Substitutions in a minibinder against a cyanobacterial UPF0033 domain

An arginine stands among leucines and a valine on a helix of the target, a UPF0033 domain-containing protein from Cyanophyceae. A proline-bearing loop lies at one end of this site, and a glutamate and a lysine at the other. Every effect reported here rests on a computed assessment of a predicted structure, with nothing measured.

Target: MCIQAIKSIDLRGVPCPLSFVRAKLHLEKLETGQLLEVLLDGGEPIEQVPNSLISDGHQVKGIEKRDRFFALTVQKA

Starting 78-residue binder: SNKKDKDKKMFKKFARELRKYFEKLKKTASDKVKDIIERFEKVYDEFVKNIDKMDKEEAYKYLEELSKLLLEIREKMS

A model of the two together, with the target as the first chain:
């Protein structure tokens, strides 16, 4: 794996506020411009985590609905 | 300066959110998780006492530990 696999964390089953705290902690370990994929349940997690990350200055690059969950892509600020 | 103060505000906010959730879980906690509850209290108290002197990496380690303890409580009670 030479290079640059996009990092992914699975936060399905993790309720708020743990979901956005965990996502933010993982983002702080990344360098500016790196991408993180975050798997989230529907409901509060997908409603709150993207806005919380935007509030911290990160860029939400996309939200993809999968069968029973969401995949959020975030770029580290 | 401003960035350092902004980071400390953010860390304290995260800790308060984790504490709020902890109090919710405690309402229904059983003896099965008593040791994890005591560990959370200890780690949280150390965080609060020392946050103004912590660097960023140390603060993240505390917040990550608090988050893990909450998930352990939830898993053992489920």
């Amino acid at each position: 794996m030479c290079i640059q696999a996009i990092k992914s964390i699975d936060l399905r089953g993790v309720p708020c506020p743990l979901s956005f705290v965990r996502a933010k902690l993982h983002l702080e370990k990344l360098e500016t411009g790196q991408l993180l994929e975050v798997l989230l349940d529907g409901g509060e997690p997908i409603e709150q985590v993207p806005n919380s990350l935007i509030s911290d200055g990160h860029q939400v690059k996309g939200i993809e609905k999968r069968d029973r969950f969401f995949a959020l892509t975030v770029q580290k600020a | 300066s401003n960035k350092k103060d902004k980071d400390k505000k953010m860390f304290k906010k995260f800790a308060r959110e984790l504490r709020k959730y902890f109090e919710k879980l405690k309402k229904t906690a059983s003896d099965k998780v008593k040791d994890i509850i005591e560990r959370f209290e200890k780690v949280y108290d150390e965080f609060v006492k020392n946050i103004d002197k912590m660097d960023k990496e140390e603060a993240y380690k505390y917040l990550e530990e608090l988050s893990k303890l909450l998930l352990e409580i939830r898993e053992k009670m489920s």

The binder met the site with its first and third helices. Each trial altered the parent sequence, meaning the best design up to then, and was compared with it.

The first trial, Tyr60Asp with Leu63Gln, was computed to be strongly unfavorable. Both third-helix residues had rested against target Leu25, and Tyr60 had also hydrogen-bonded to target Glu28. The variant could not be placed reliably, perhaps because too much nonpolar cover was removed at once.

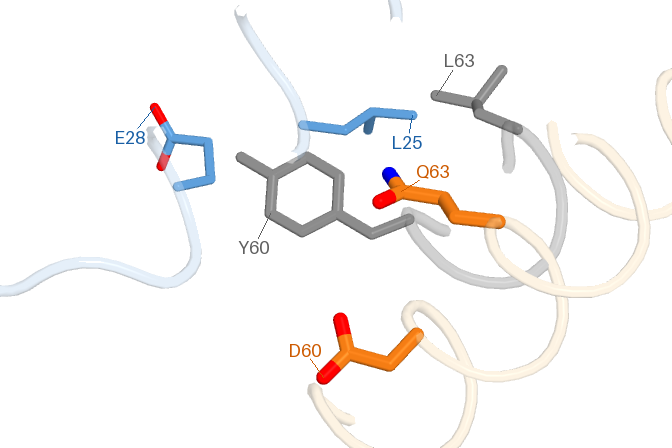
Tyr60Asp and Leu63Gln are overlaid on the earlier pose near target Leu25 and Glu28, with old side chains gray, new ones orange and target residues blue. Only one of the repeated predictions is pictured each time, with dashes for its possible hydrogen bonds; the description keeps to bonds found in a majority of the models.

Lys68Asp was computed to be favorable and entered the parent sequence. The third-helix lysine had no consistent partner, whereas the aspartate formed a salt bridge with target Arg22. Offering the arginine an opposite charge probably outweighed the loss of binder Lys56's bridge to target Glu28 and binder Arg74's hydrogen bond to the target loop.

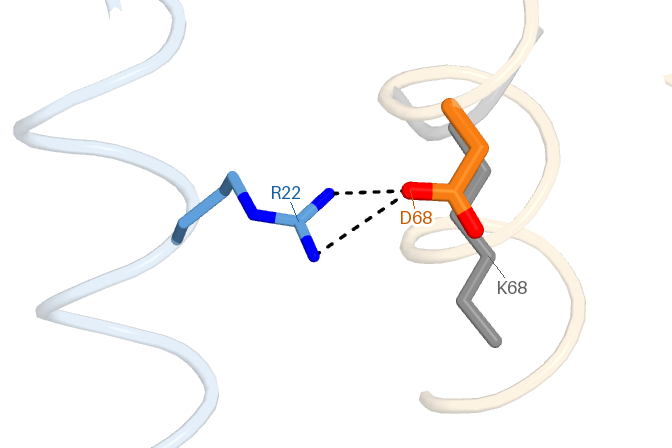
Lys68Asp is shown with target Arg22.

Phe14Tyr with Leu70Met came out as unfavorable. On the first helix, the tyrosine kept the phenylalanine's contacts with target Lys24 and Leu25 and added Glu28, while the methionine replaced leucine against target Leu18. These contacts did not explain the decline.

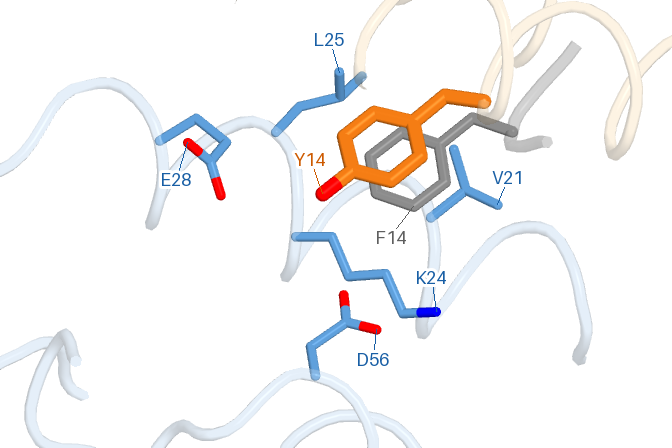
Phe14Tyr is shown with target Val21, Lys24, Leu25, Glu28 and Asp56.

For Leu63Lys with Arg74Glu, the computed effect was strongly unfavorable. Binder Leu63 had lain against target Leu25, and Arg74 against target Pro15, but no dependable binding arrangement now emerged. Burying a charge beside the target leucine may have been costly, although the charge reversal at 74 could also have contributed.

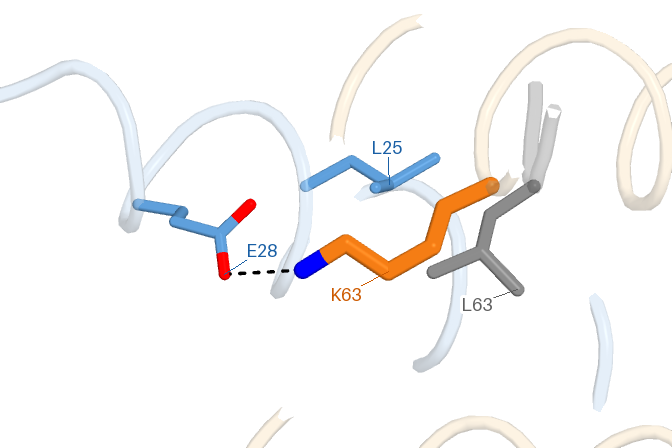
Leu63Lys is shown with target Leu25 and Glu28.

Leu63Phe with Arg74Gln was computed to be unfavorable. The phenylalanine still met target Leu25, but the glutamine gave up the arginine's contact with target Pro15 and only grazed Gly13. Binder Phe14 also left target Leu25, possibly displaced by the added bulk.

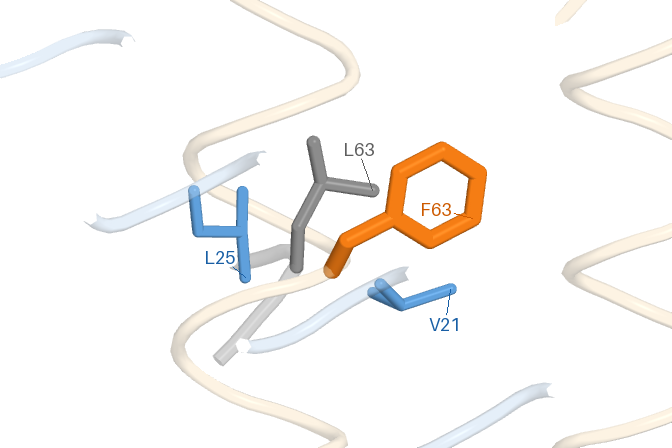
Leu63Phe is shown with target Val21 and Leu25.

The next trial combined Glu64Leu and Leu71Pro, with a strongly unfavorable computed result. Binder Glu64 had paired with target Lys29, and Leu71 had covered target Val14 and Leu18. The variant's placement was uncertain. Proline disrupts helical hydrogen bonding and was a plausible cause, but so was the lost charge.

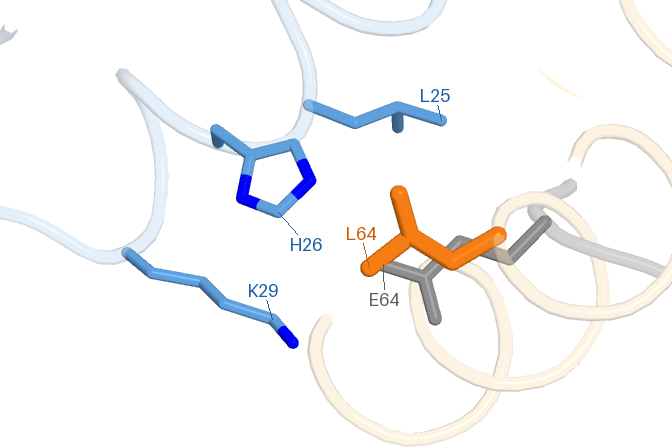
Glu64Leu is shown with target Leu25, His26 and Lys29.

Phe14Met with Asp68Gly was computed to be roughly neutral, so the parent sequence stood. The flexible methionine kept the ring's contacts with target Lys24 and Leu25 and added Val21. Glycine gave up the salt bridge to target Arg22, although binder Leu71 now leaned on that arginine. Gains and losses may have cancelled.

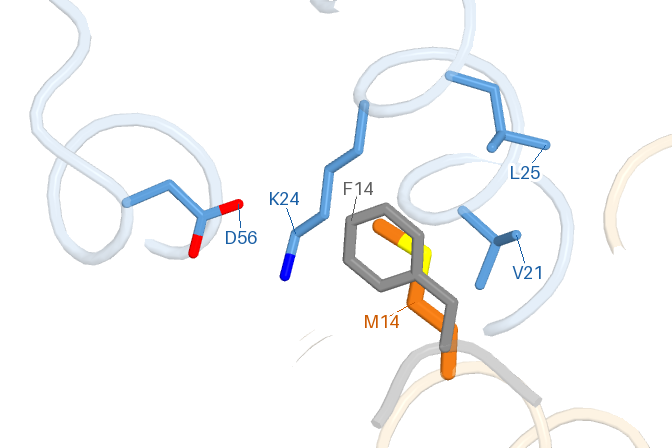
Phe14Met is shown with target Val21, Lys24, Leu25 and Asp56.

Leu63Phe with Asp68Ser came out as strongly unfavorable. The pair enlarged the side chain facing target Leu25 and removed the charge facing target Arg22, and the model found no convincing complex. Both variants containing Phe63 had fared poorly, hinting at limited room there, though neither isolated it.

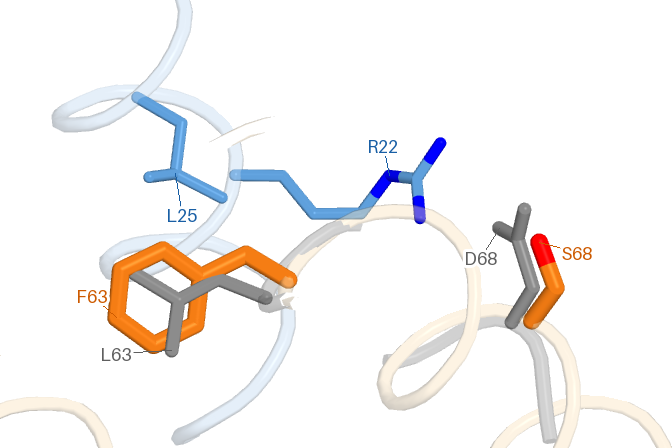
Leu63Phe and Asp68Ser are overlaid on the earlier pose near target Arg22 and Leu25.

Phe14Tyr with Tyr21Phe made little computed difference and was not kept. Binder Tyr14 retained target Lys24 and Leu25 and reached Val21, while Phe21, also on the first helix, sat on target Pro17 and Leu18 as the tyrosine had. The hydroxyl at 21 thus seemed dispensable. The result also cast suspicion on Leu70Met in the earlier pairing with Phe14Tyr.

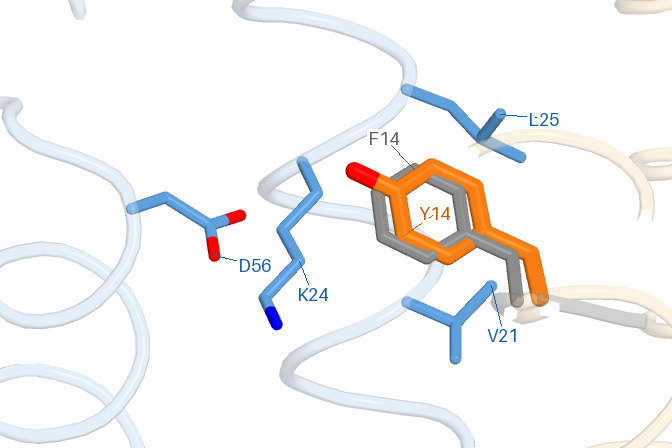
Phe14Tyr is shown with target Val21, Lys24, Leu25 and Asp56.

Tyr21Lys with Asp68Glu was computed to be strongly unfavorable. The lysine made no lasting contact where the ring had covered target Pro17 and Leu18, and the binder shifted. The glutamate still bridged to target Arg22 and also touched Leu18, so the missing ring seemed the likelier cause.

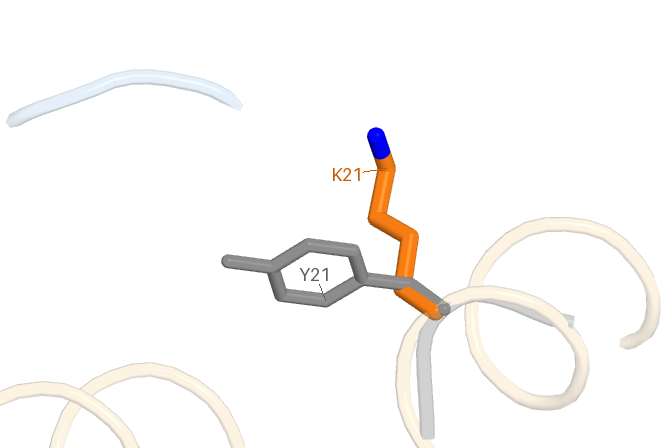
Tyr21Lys is shown with the old binder overlaid on the new pose and no target residue near enough to draw.

Glu17Met with Leu63Val was computed to be favorable, and both were carried forward. The first-helix glutamate had only skimmed target Pro17, Phe20 and Val21, whereas methionine settled against Phe20, a plausible match of nonpolar surfaces. The smaller valine preserved the contact with target Leu25. Binder Lys56 regained its bridge to target Glu28, while binder Glu64 lost its bridge to target Lys29. The benefit could not be divided between the substitutions.

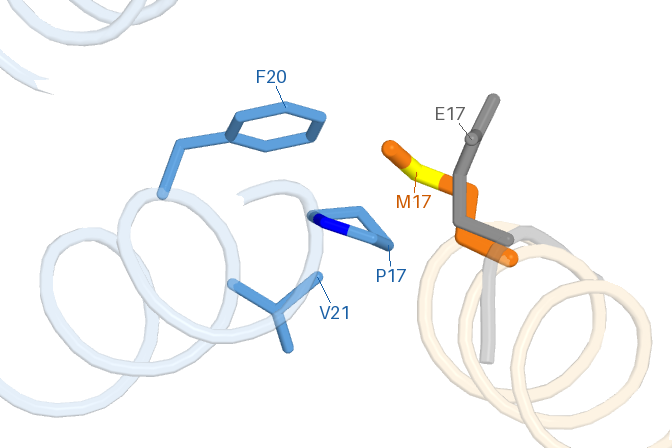
Glu17Met is shown with target Pro17, Phe20 and Val21.

Leu18Phe alone had a strongly unfavorable computed effect. The first-helix leucine had touched target Val21, and the ring touched both that valine and target Leu18. Elsewhere, binder Leu71 left target Val14 and binder Tyr60 left target Lys29, which re-paired with binder Glu64. Crowding was possible, but the contacts hardly accounted for so large a drop.

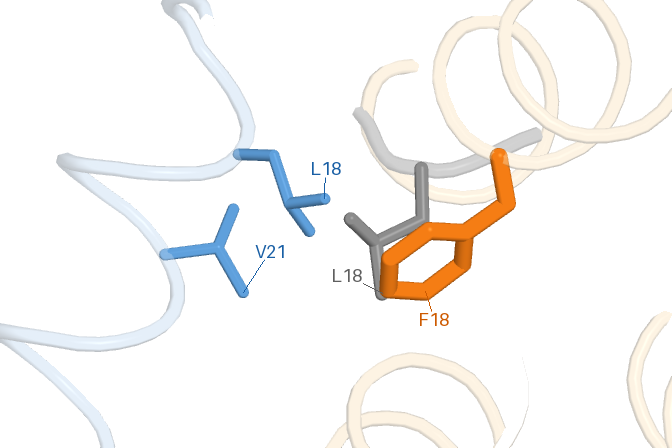
Binder Leu18Phe is shown with target Leu18 and Val21.

Tyr21Trp with Asp68Glu was computed to be strongly unfavorable. The tryptophan lay on target Pro15 instead of Pro17 and Leu18, the binder moved, and its Phe14 lost target Val21 and Lys24. The glutamate kept the bridge to target Arg22. The larger ring may have fitted badly, but both shifted variants shared Glu68, so its extra length remained suspect too.

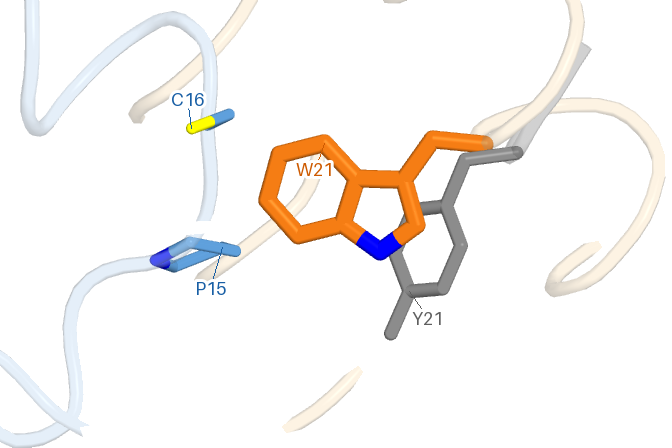
Tyr21Trp is shown near target Pro15 and Cys16, with the old binder overlaid on the new pose.

Lys6Arg with Ser67Ile came out as favorable, and both joined the parent sequence. Neither residue at first-helix position 6 engaged the target consistently. On the third helix, isoleucine exchanged the serine's hydrogen bond to target Arg22 for packing against that arginine and target Val21, while binder Glu64 gained a salt bridge to the same arginine. Better nonpolar filling at 67 was the likelier explanation, though it was not tested alone.

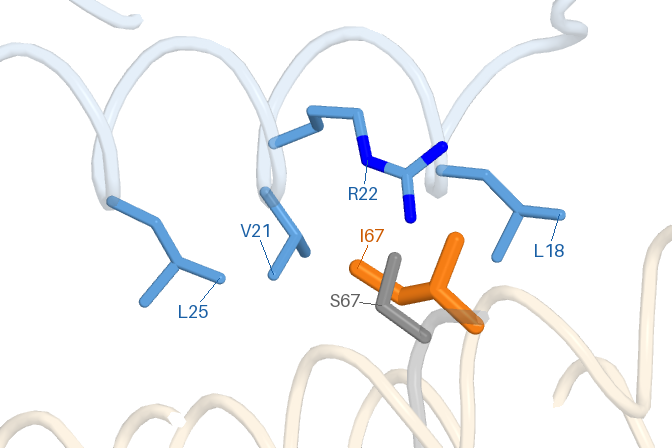
Ser67Ile is shown with target Leu18, Val21, Arg22 and Leu25.

The computed outcome of Tyr21Trp with Leu70Phe was strongly unfavorable. Both original residues had touched target Leu18, with the tyrosine also on Pro17, and the variant had no trustworthy placement. Enlarging both may have overfilled this end of the interface.

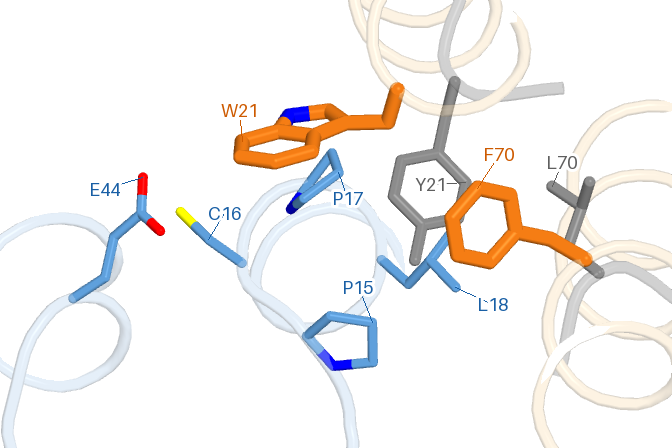
Tyr21Trp and Leu70Phe are shown with target Pro15, Cys16, Pro17, Leu18 and Glu44.

Tyr60Asp on its own was computed to be favorable and was kept. The tyrosine had spread over target Leu25, Glu28 and Lys29 and hydrogen-bonded to the Glu28 backbone. Aspartate instead formed a salt bridge with target Lys29, while binder Phe11 reached target Leu25 and binder Lys56 took up a bond to the Glu28 backbone. Neighbors apparently covered the tyrosine's roles. The first trial's loss may therefore have come from Leu63Gln, or from the different parent sequence.

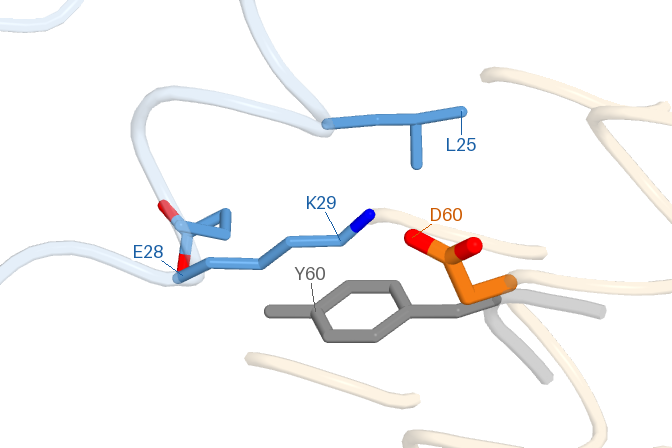
Tyr60Asp is shown with target Leu25, Glu28 and Lys29.

The best design carried Lys6Arg, Glu17Met, Tyr60Asp, Leu63Val, Ser67Ile and Lys68Asp. It was computed to be far more favorable than the start, with a confidently predicted interface.

Final binder: SNKKDRDKKMFKKFARMLRKYFEKLKKTASDKVKDIIERFEKVYDEFVKNIDKMDKEEADKYVEELIDLLLEIREKMS

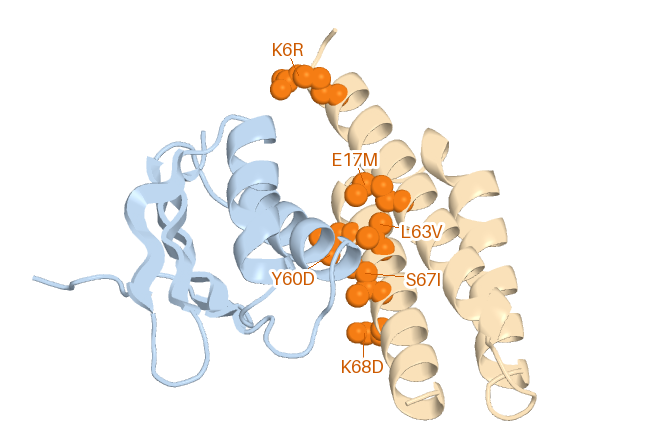
The final complex shows the target in pale blue and the binder in pale orange, with side chains that differ from the start as orange spheres.

Overall, the predictions favored a nonpolar center with complementary charges around it. In the center, that meant binder Met17 against target Phe20, Ile67 against target Val21 and Arg22, and a compact residue such as Val63 against target Leu25. Phenylalanine, methionine or tyrosine appeared workable at binder position 14. Toward the loop, the preferred designs kept a tyrosine-sized ring at 21 over target Pro17 and Leu18, leucines at 70 and 71, and Arg74 on target Pro15. Around the edge, binder Asp68 and Glu64 paired with target Arg22, Asp60 with target Lys29, and Lys56 with target Glu28.

The predictions argued most directly against phenylalanine at binder position 18. On evidence from paired substitutions only, they also discouraged polar or aromatic residues at 63, lysine or tryptophan at 21, glutamate at 68, proline at 71, and replacing Leu70 or Arg74.